User: The target is an Anaerolineaceae protein containing a DNA-directed RNA polymerase subunit alpha C-terminal domain: MQARQEYVESQKAREQERTSPNRPIADLNLGTRPTEALEKAGLTTVGQVLEKLAEGEAALLAIEGFGRQSLINLKKRLRQLGYSLPSAAEEITV

My starting design is an 84-residue minibinder: NKKLKIDDEELERKFEEEVEEQARLYMREFKLKISEREAARLMFGEFEMEEFVESFADVYYGETSEELLEKLRKLYEKYKKELQ

How does it sit?

Model: Binder helix 1 lies along target I72, K75 and K76. Helix 2 and the following loop meet target R68 and Q69, while helix 3 reaches target N29 through R33. All structures and outcomes here are computed predictions, untested by experiment.

User: Binder R28 rests against target R79, and V59 against target N29. Does R28L with V59E strengthen or weaken the complex?

Model: It is predicted to weaken it, so the start remains our baseline. The mutant cannot be placed reliably, and neither swap can be blamed alone.

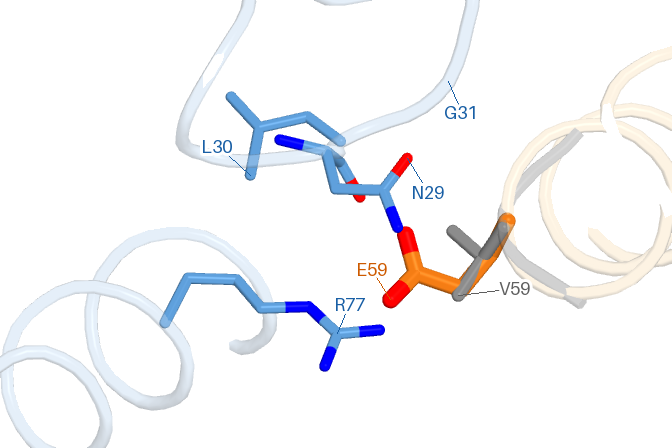
V59E overlaid on the baseline pose near target N29 and R77, with the old side chain gray, the new one orange and target residues blue. Throughout, dashed lines are the polar contacts of just the one model drawn; the text follows the consensus of the predictions, so the two can differ.

User: Binder E18 forms a salt bridge with target K76, and Q22 hydrogen-bonds to target N73. If we make E18K and Q22V, do we lose affinity?

Model: Yes, predicted affinity falls, and no dependable pose emerges. Lysine may repel target K76, and valine cannot supply that hydrogen bond.

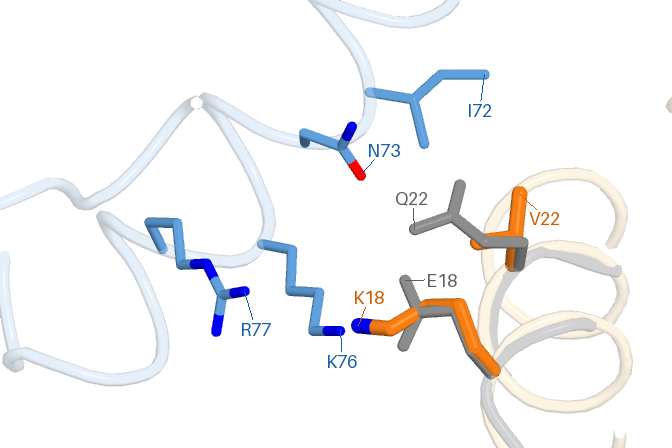
E18K and Q22V overlaid on the baseline pose near target N73 and K76.

User: Binder E21 also pairs with target K76, while F47 touches target Q69. Would E21W with F47L disrupt binding?

Model: Yes, modelled binding suffers, and the placement is uncertain. Losing either the charge pair or the loop's aromatic ring could be responsible.

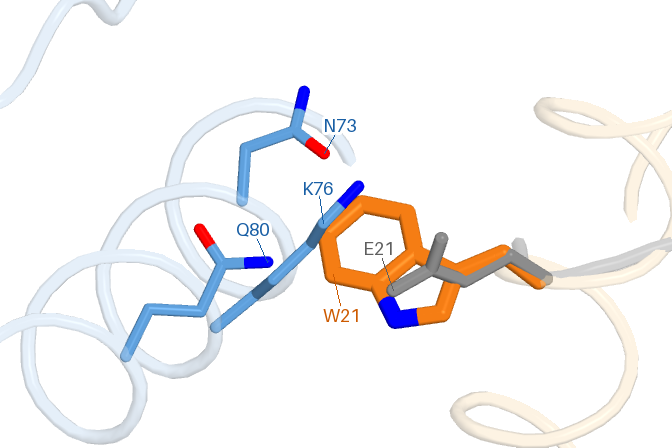
E21W overlaid on the baseline pose near target K76 and Q80.

User: In helix 3, E51 hydrogen-bonds to target S70, and D58 to target T32. Does E51D with D58L strengthen or weaken the complex?

Model: It strengthens the predicted complex greatly and becomes the baseline. D51 packs against target R33 and P34, L58 meets target N29, and binder Y26 and F30 reach target I72. The binder seems to settle differently, though the credit cannot be divided between the swaps.

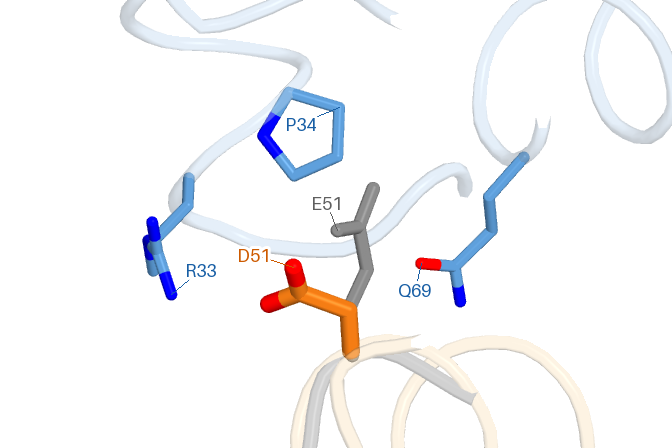
E51D near target R33 and P34, with the old binder overlaid on the new pose.

User: Binder loop residue E48 has a backbone hydrogen bond with target Q69. If we make E48D, do we lose affinity?

Model: No, we gain predicted affinity, and D48 joins the baseline. The backbone bond persists, and binder Y60 gains a hydrogen bond to target Q80. The local contacts don't explain the benefit.

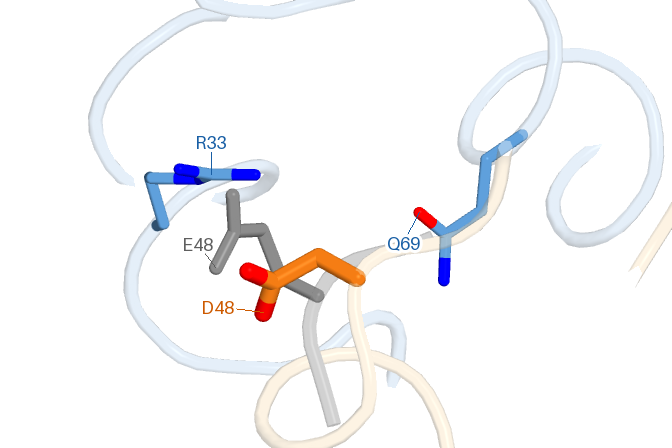
E48D beside target R33 and Q69.

User: Binder V59 now leans on target R77. Would V59T disrupt binding?

Model: Yes, binding is expected to weaken. T59 still touches target R77, but binder Q22 loses its bond to target N73. Valine's methyl may suit arginine's hydrocarbon stem better than a hydroxyl does.

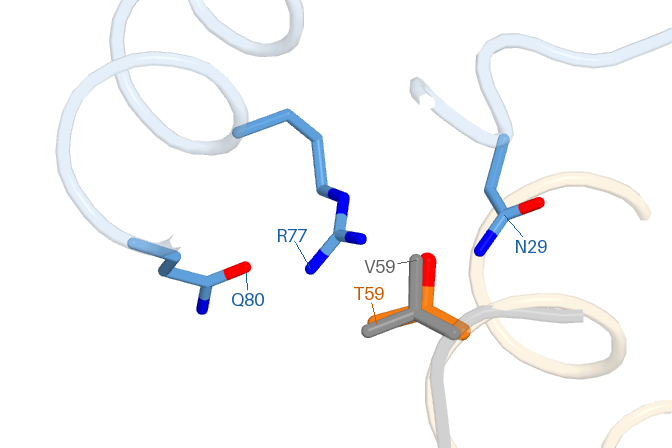
V59T beside target N29, R77 and Q80.

User: Binder R28 now has no steady partner, and E29 pairs with target K75 close to target E57. Does R28L with E29T strengthen or weaken the complex?

Model: It strengthens it in the prediction, and both swaps carry forward. L28 touches target I92, while T29 meets target I72 and hydrogen-bonds to target K75. Added packing and less repulsion from target E57 may both help.

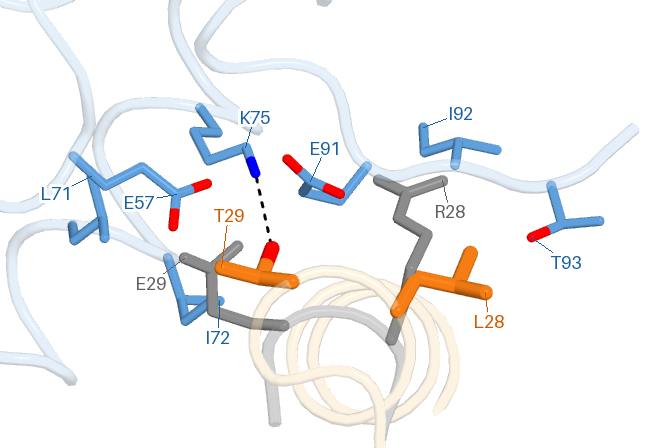
R28L and E29T among target E57, I72, K75 and I92.

User: Binder S55 hydrogen-bonds to target N73 and the target N29 backbone, and Y60 to target R77 and Q80. If we make S55R and Y60Q, do we lose affinity?

Model: Yes, computed affinity falls sharply, with no trustworthy pose. Arginine may crowd serine's site, and glutamine may fall short of tyrosine's partners.

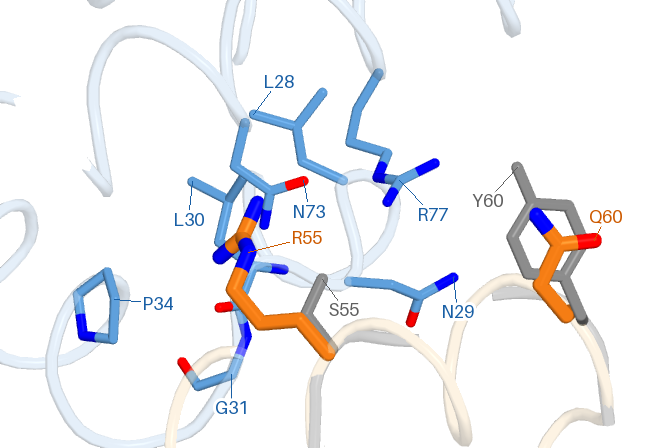
S55R and Y60Q overlaid on the baseline pose near target N29, N73 and R77.

User: Binder Q22 touches target I72 and hydrogen-bonds to target N73. Would Q22I disrupt binding?

Model: No, predicted binding looks undisturbed. I22 lies against target I72 and K76, so nonpolar packing may offset the missing bond. The baseline keeps Q22.

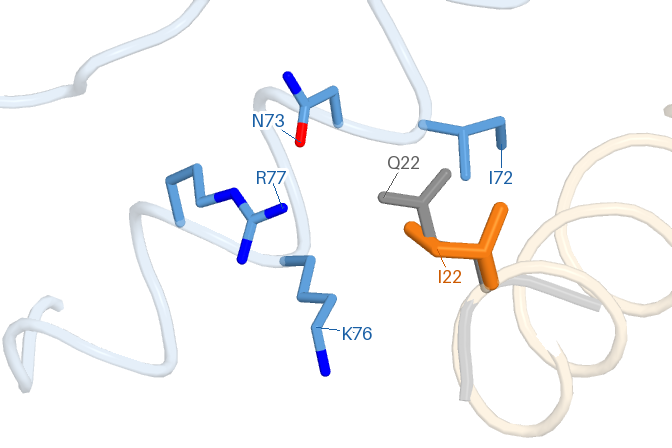
Q22I beside target I72, N73 and K76.

User: Binder E18 now bridges target K76 and R77, and F47 still touches target Q69. Does E18R with F47Y strengthen or weaken the complex?

Model: It weakens the modelled complex severely, leaving its arrangement unclear. An arginine facing positive charges is a plausible cause, but tyrosine's added hydroxyl may contribute.

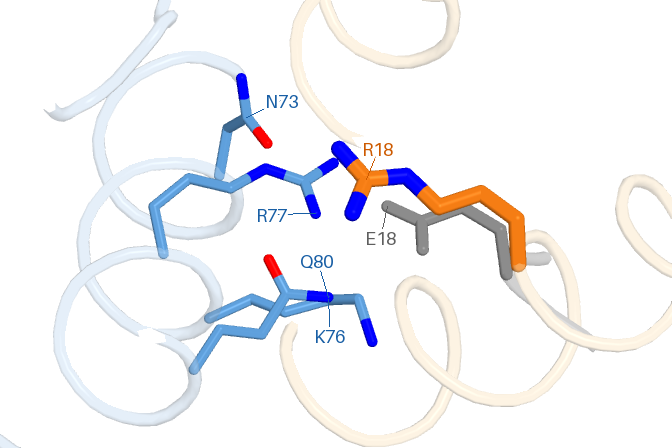
E18R overlaid on the baseline pose near target K76 and R77.

User: If we make E18Y and Q22M, replacing those same salt bridges and the glutamine bonded to target N73, do we lose affinity?

Model: Yes, expected affinity drops. Y18 hydrogen-bonds to target N73 and touches target K76, while M22 lies across target I72, N73 and K76. These contacts apparently cannot replace the charge pairing.

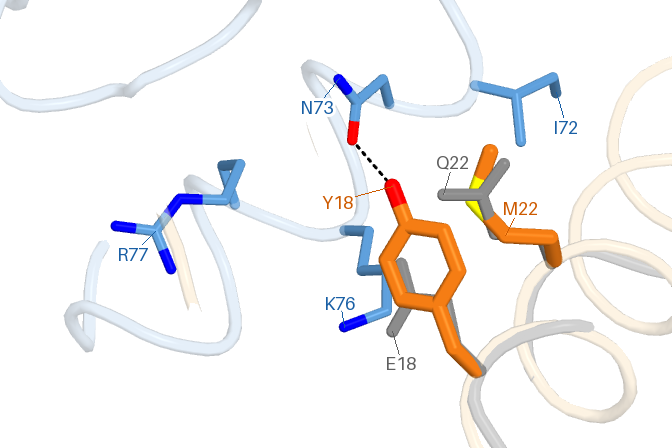
E18Y and Q22M beside target I72, N73 and K76.

User: Binder E54 touches target G31 and hydrogen-bonds to target T32, including its backbone. Would E54T disrupt binding?

Model: Yes, it is predicted to impair binding. T54 finds no lasting partner, probably because it is too short to reach target T32.

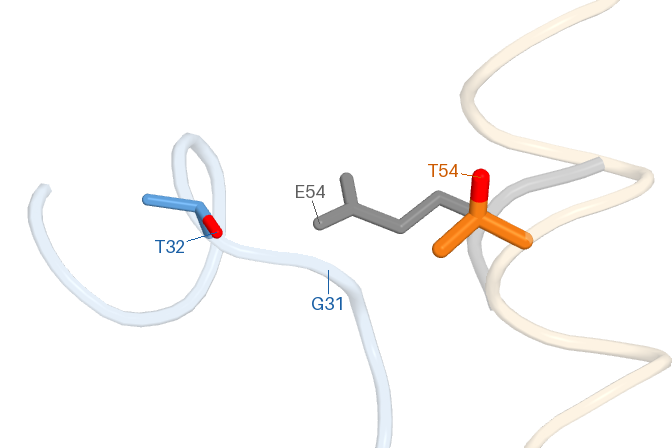
E54T beside target G31 and T32.

User: Binder D48 has the backbone bond with target Q69, and D51 a salt bridge with target R33. Does D48E with D51Q strengthen or weaken the complex?

Model: It strengthens the computed complex, giving a new baseline. E48 keeps the backbone bond and takes over the bridge to target R33. Q51 touches target P34 and Q69 and hydrogen-bonds to target S70. Since D48 is favored alongside D51, the preferred length at binder position 48 may depend on position 51.

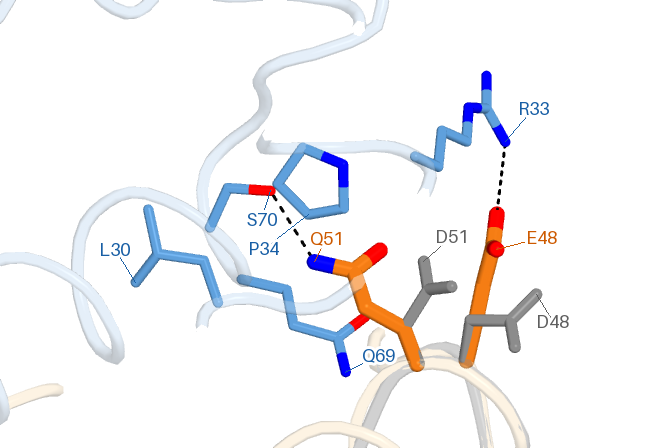
D48E and D51Q among target R33, P34, Q69 and S70.

User: Binder S55 still bonds to target N29 and N73, and Y60 to target R77 and Q80. If we make S55I and Y60L, do we lose affinity?

Model: Yes, predicted affinity plunges, and the binder has no clear placement. Neither new side chain can hydrogen-bond, which likely matters at one or both sites.

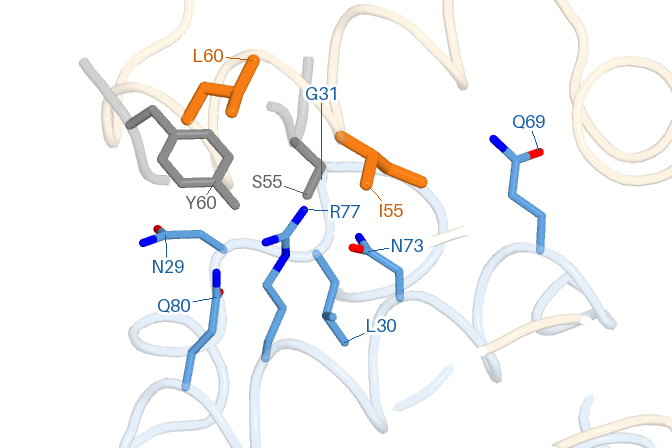
S55I and Y60L overlaid on the baseline pose near target N29, N73, R77 and Q80.

User: Binder E21 retains its salt bridge with target K76. Would E21Q disrupt binding?

Model: Yes, modelled binding is badly disrupted. Q21 holds no steady contact, the pose shifts, and binder E18 loses its bridge to target R77. Glutamine is nearly glutamate's size, so the charge is probably what counts.

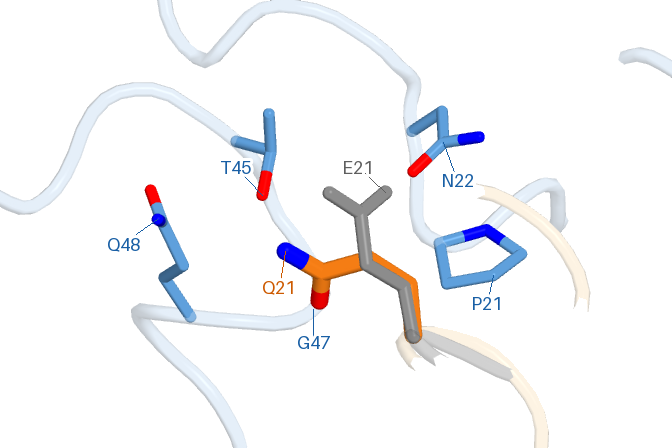
Binder E21Q with target P21, N22 and T45, the old binder overlaid on the new pose.

User: Binder T29 touches target I72 and hydrogen-bonds to target K75. Does T29I strengthen or weaken the complex?

Model: It is expected to weaken it. I29 touches both residues but cannot form the bond, and binder L25 loses contact with target K75 and E91. A small hydroxyl-bearing residue seems to fit better.

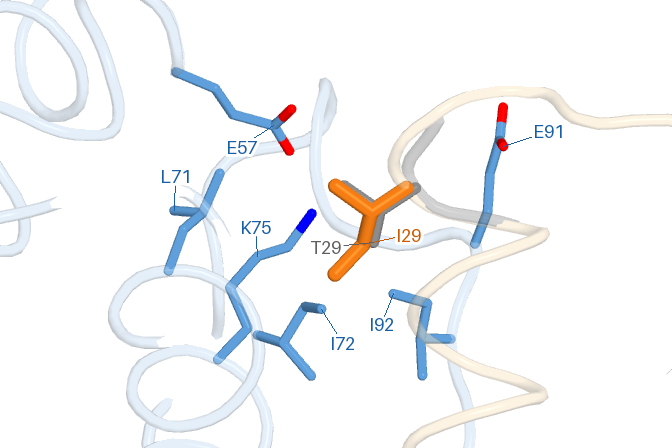
T29I beside target I72, K75 and E91.

User: Binder F47 and E48 both contact target Q69, and E48 pairs with target R33. If we make F47Q and E48S, do we lose affinity?

Model: Yes, computed affinity drops steeply, without a reliable pose. The loop gives up an aromatic ring and a negative charge together, and either loss could matter.

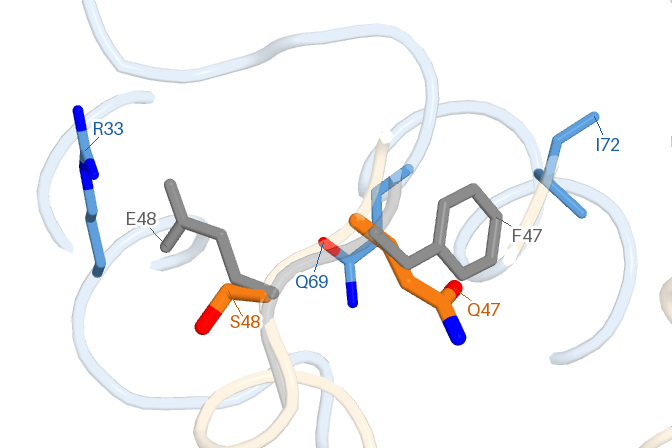
F47Q and E48S overlaid on the baseline pose near target R33 and Q69.

User: Back at binder T29, beside target I72 and K75, would T29D disrupt binding?

Model: Yes, predicted binding is far weaker. D29 forms a salt bridge with target K75 but sits near target E57, and binder Q22 and L25 lose some packing. Repulsion and poorer packing likely outweigh the bridge.

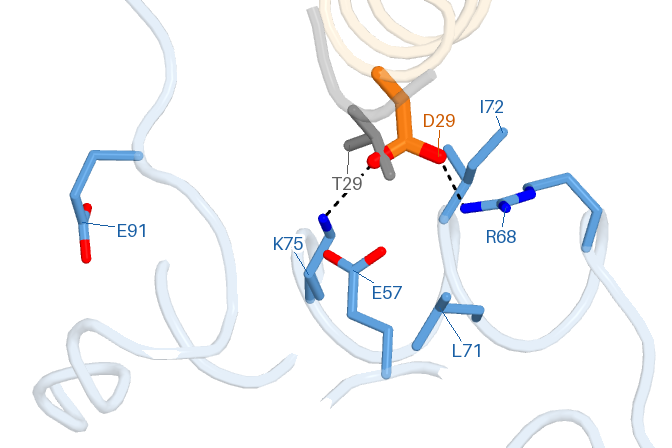
T29D beside target E57, I72 and K75.

User: Binder Q22 contacts target I72 and N73, while F30 nestles against target R68, L71 and I72. Does Q22H with F30N strengthen or weaken the complex?

Model: It weakens the predicted complex. H22 touches target I72 and K76, and N30 only hydrogen-bonds to target R68. Lost aromatic packing is a plausible cause, though histidine may share the blame.

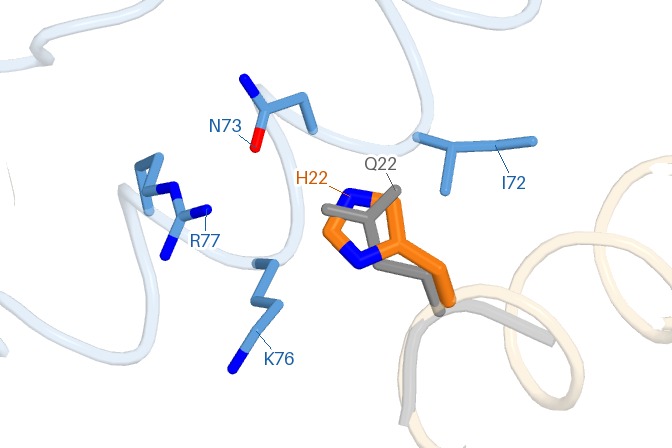
Q22H beside target I72, N73 and K76.

User: Which design comes out best, and what does this target want?

Model: The best carries R28L, E29T, E51Q and D58L, with binder position 48 back at glutamate, and is predicted to bind far better than the start: NKKLKIDDEELERKFEEEVEEQARLYMLTFKLKISEREAARLMFGEFEMEQFVESFALVYYGETSEELLEKLRKLYEKYKKELQ

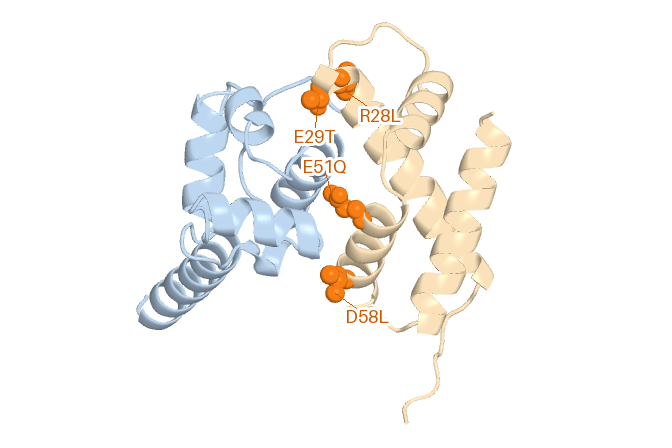
The final complex, with the target pale blue, the binder pale orange and side chains that differ from the start as orange spheres.

On binder helix 1, the predictions favor acids at 18 and 21, facing the target's K76 and R77 patch, with the clearest evidence for E21. Binder L25 and F30 supply nonpolar packing around target I72, with L28 against target E91. Position 22 accepts glutamine or isoleucine, while 29 prefers threonine to isoleucine or aspartate.

In the binder loop, the favored combination keeps F47 against target Q69 and E48 paired with target R33. On helix 3, it has hydrogen-bonding Q51, S55 and Y60, a long E54 reaching target T32, and nonpolar L58 and V59. Several of these preferences rest only on paired swaps.

The predictions argue against removing the acids at binder positions 18 and 21, placing an acid near target E57, shortening binder E54 or making V59 polar. They also suggest leaving binder S55 and Y60 intact.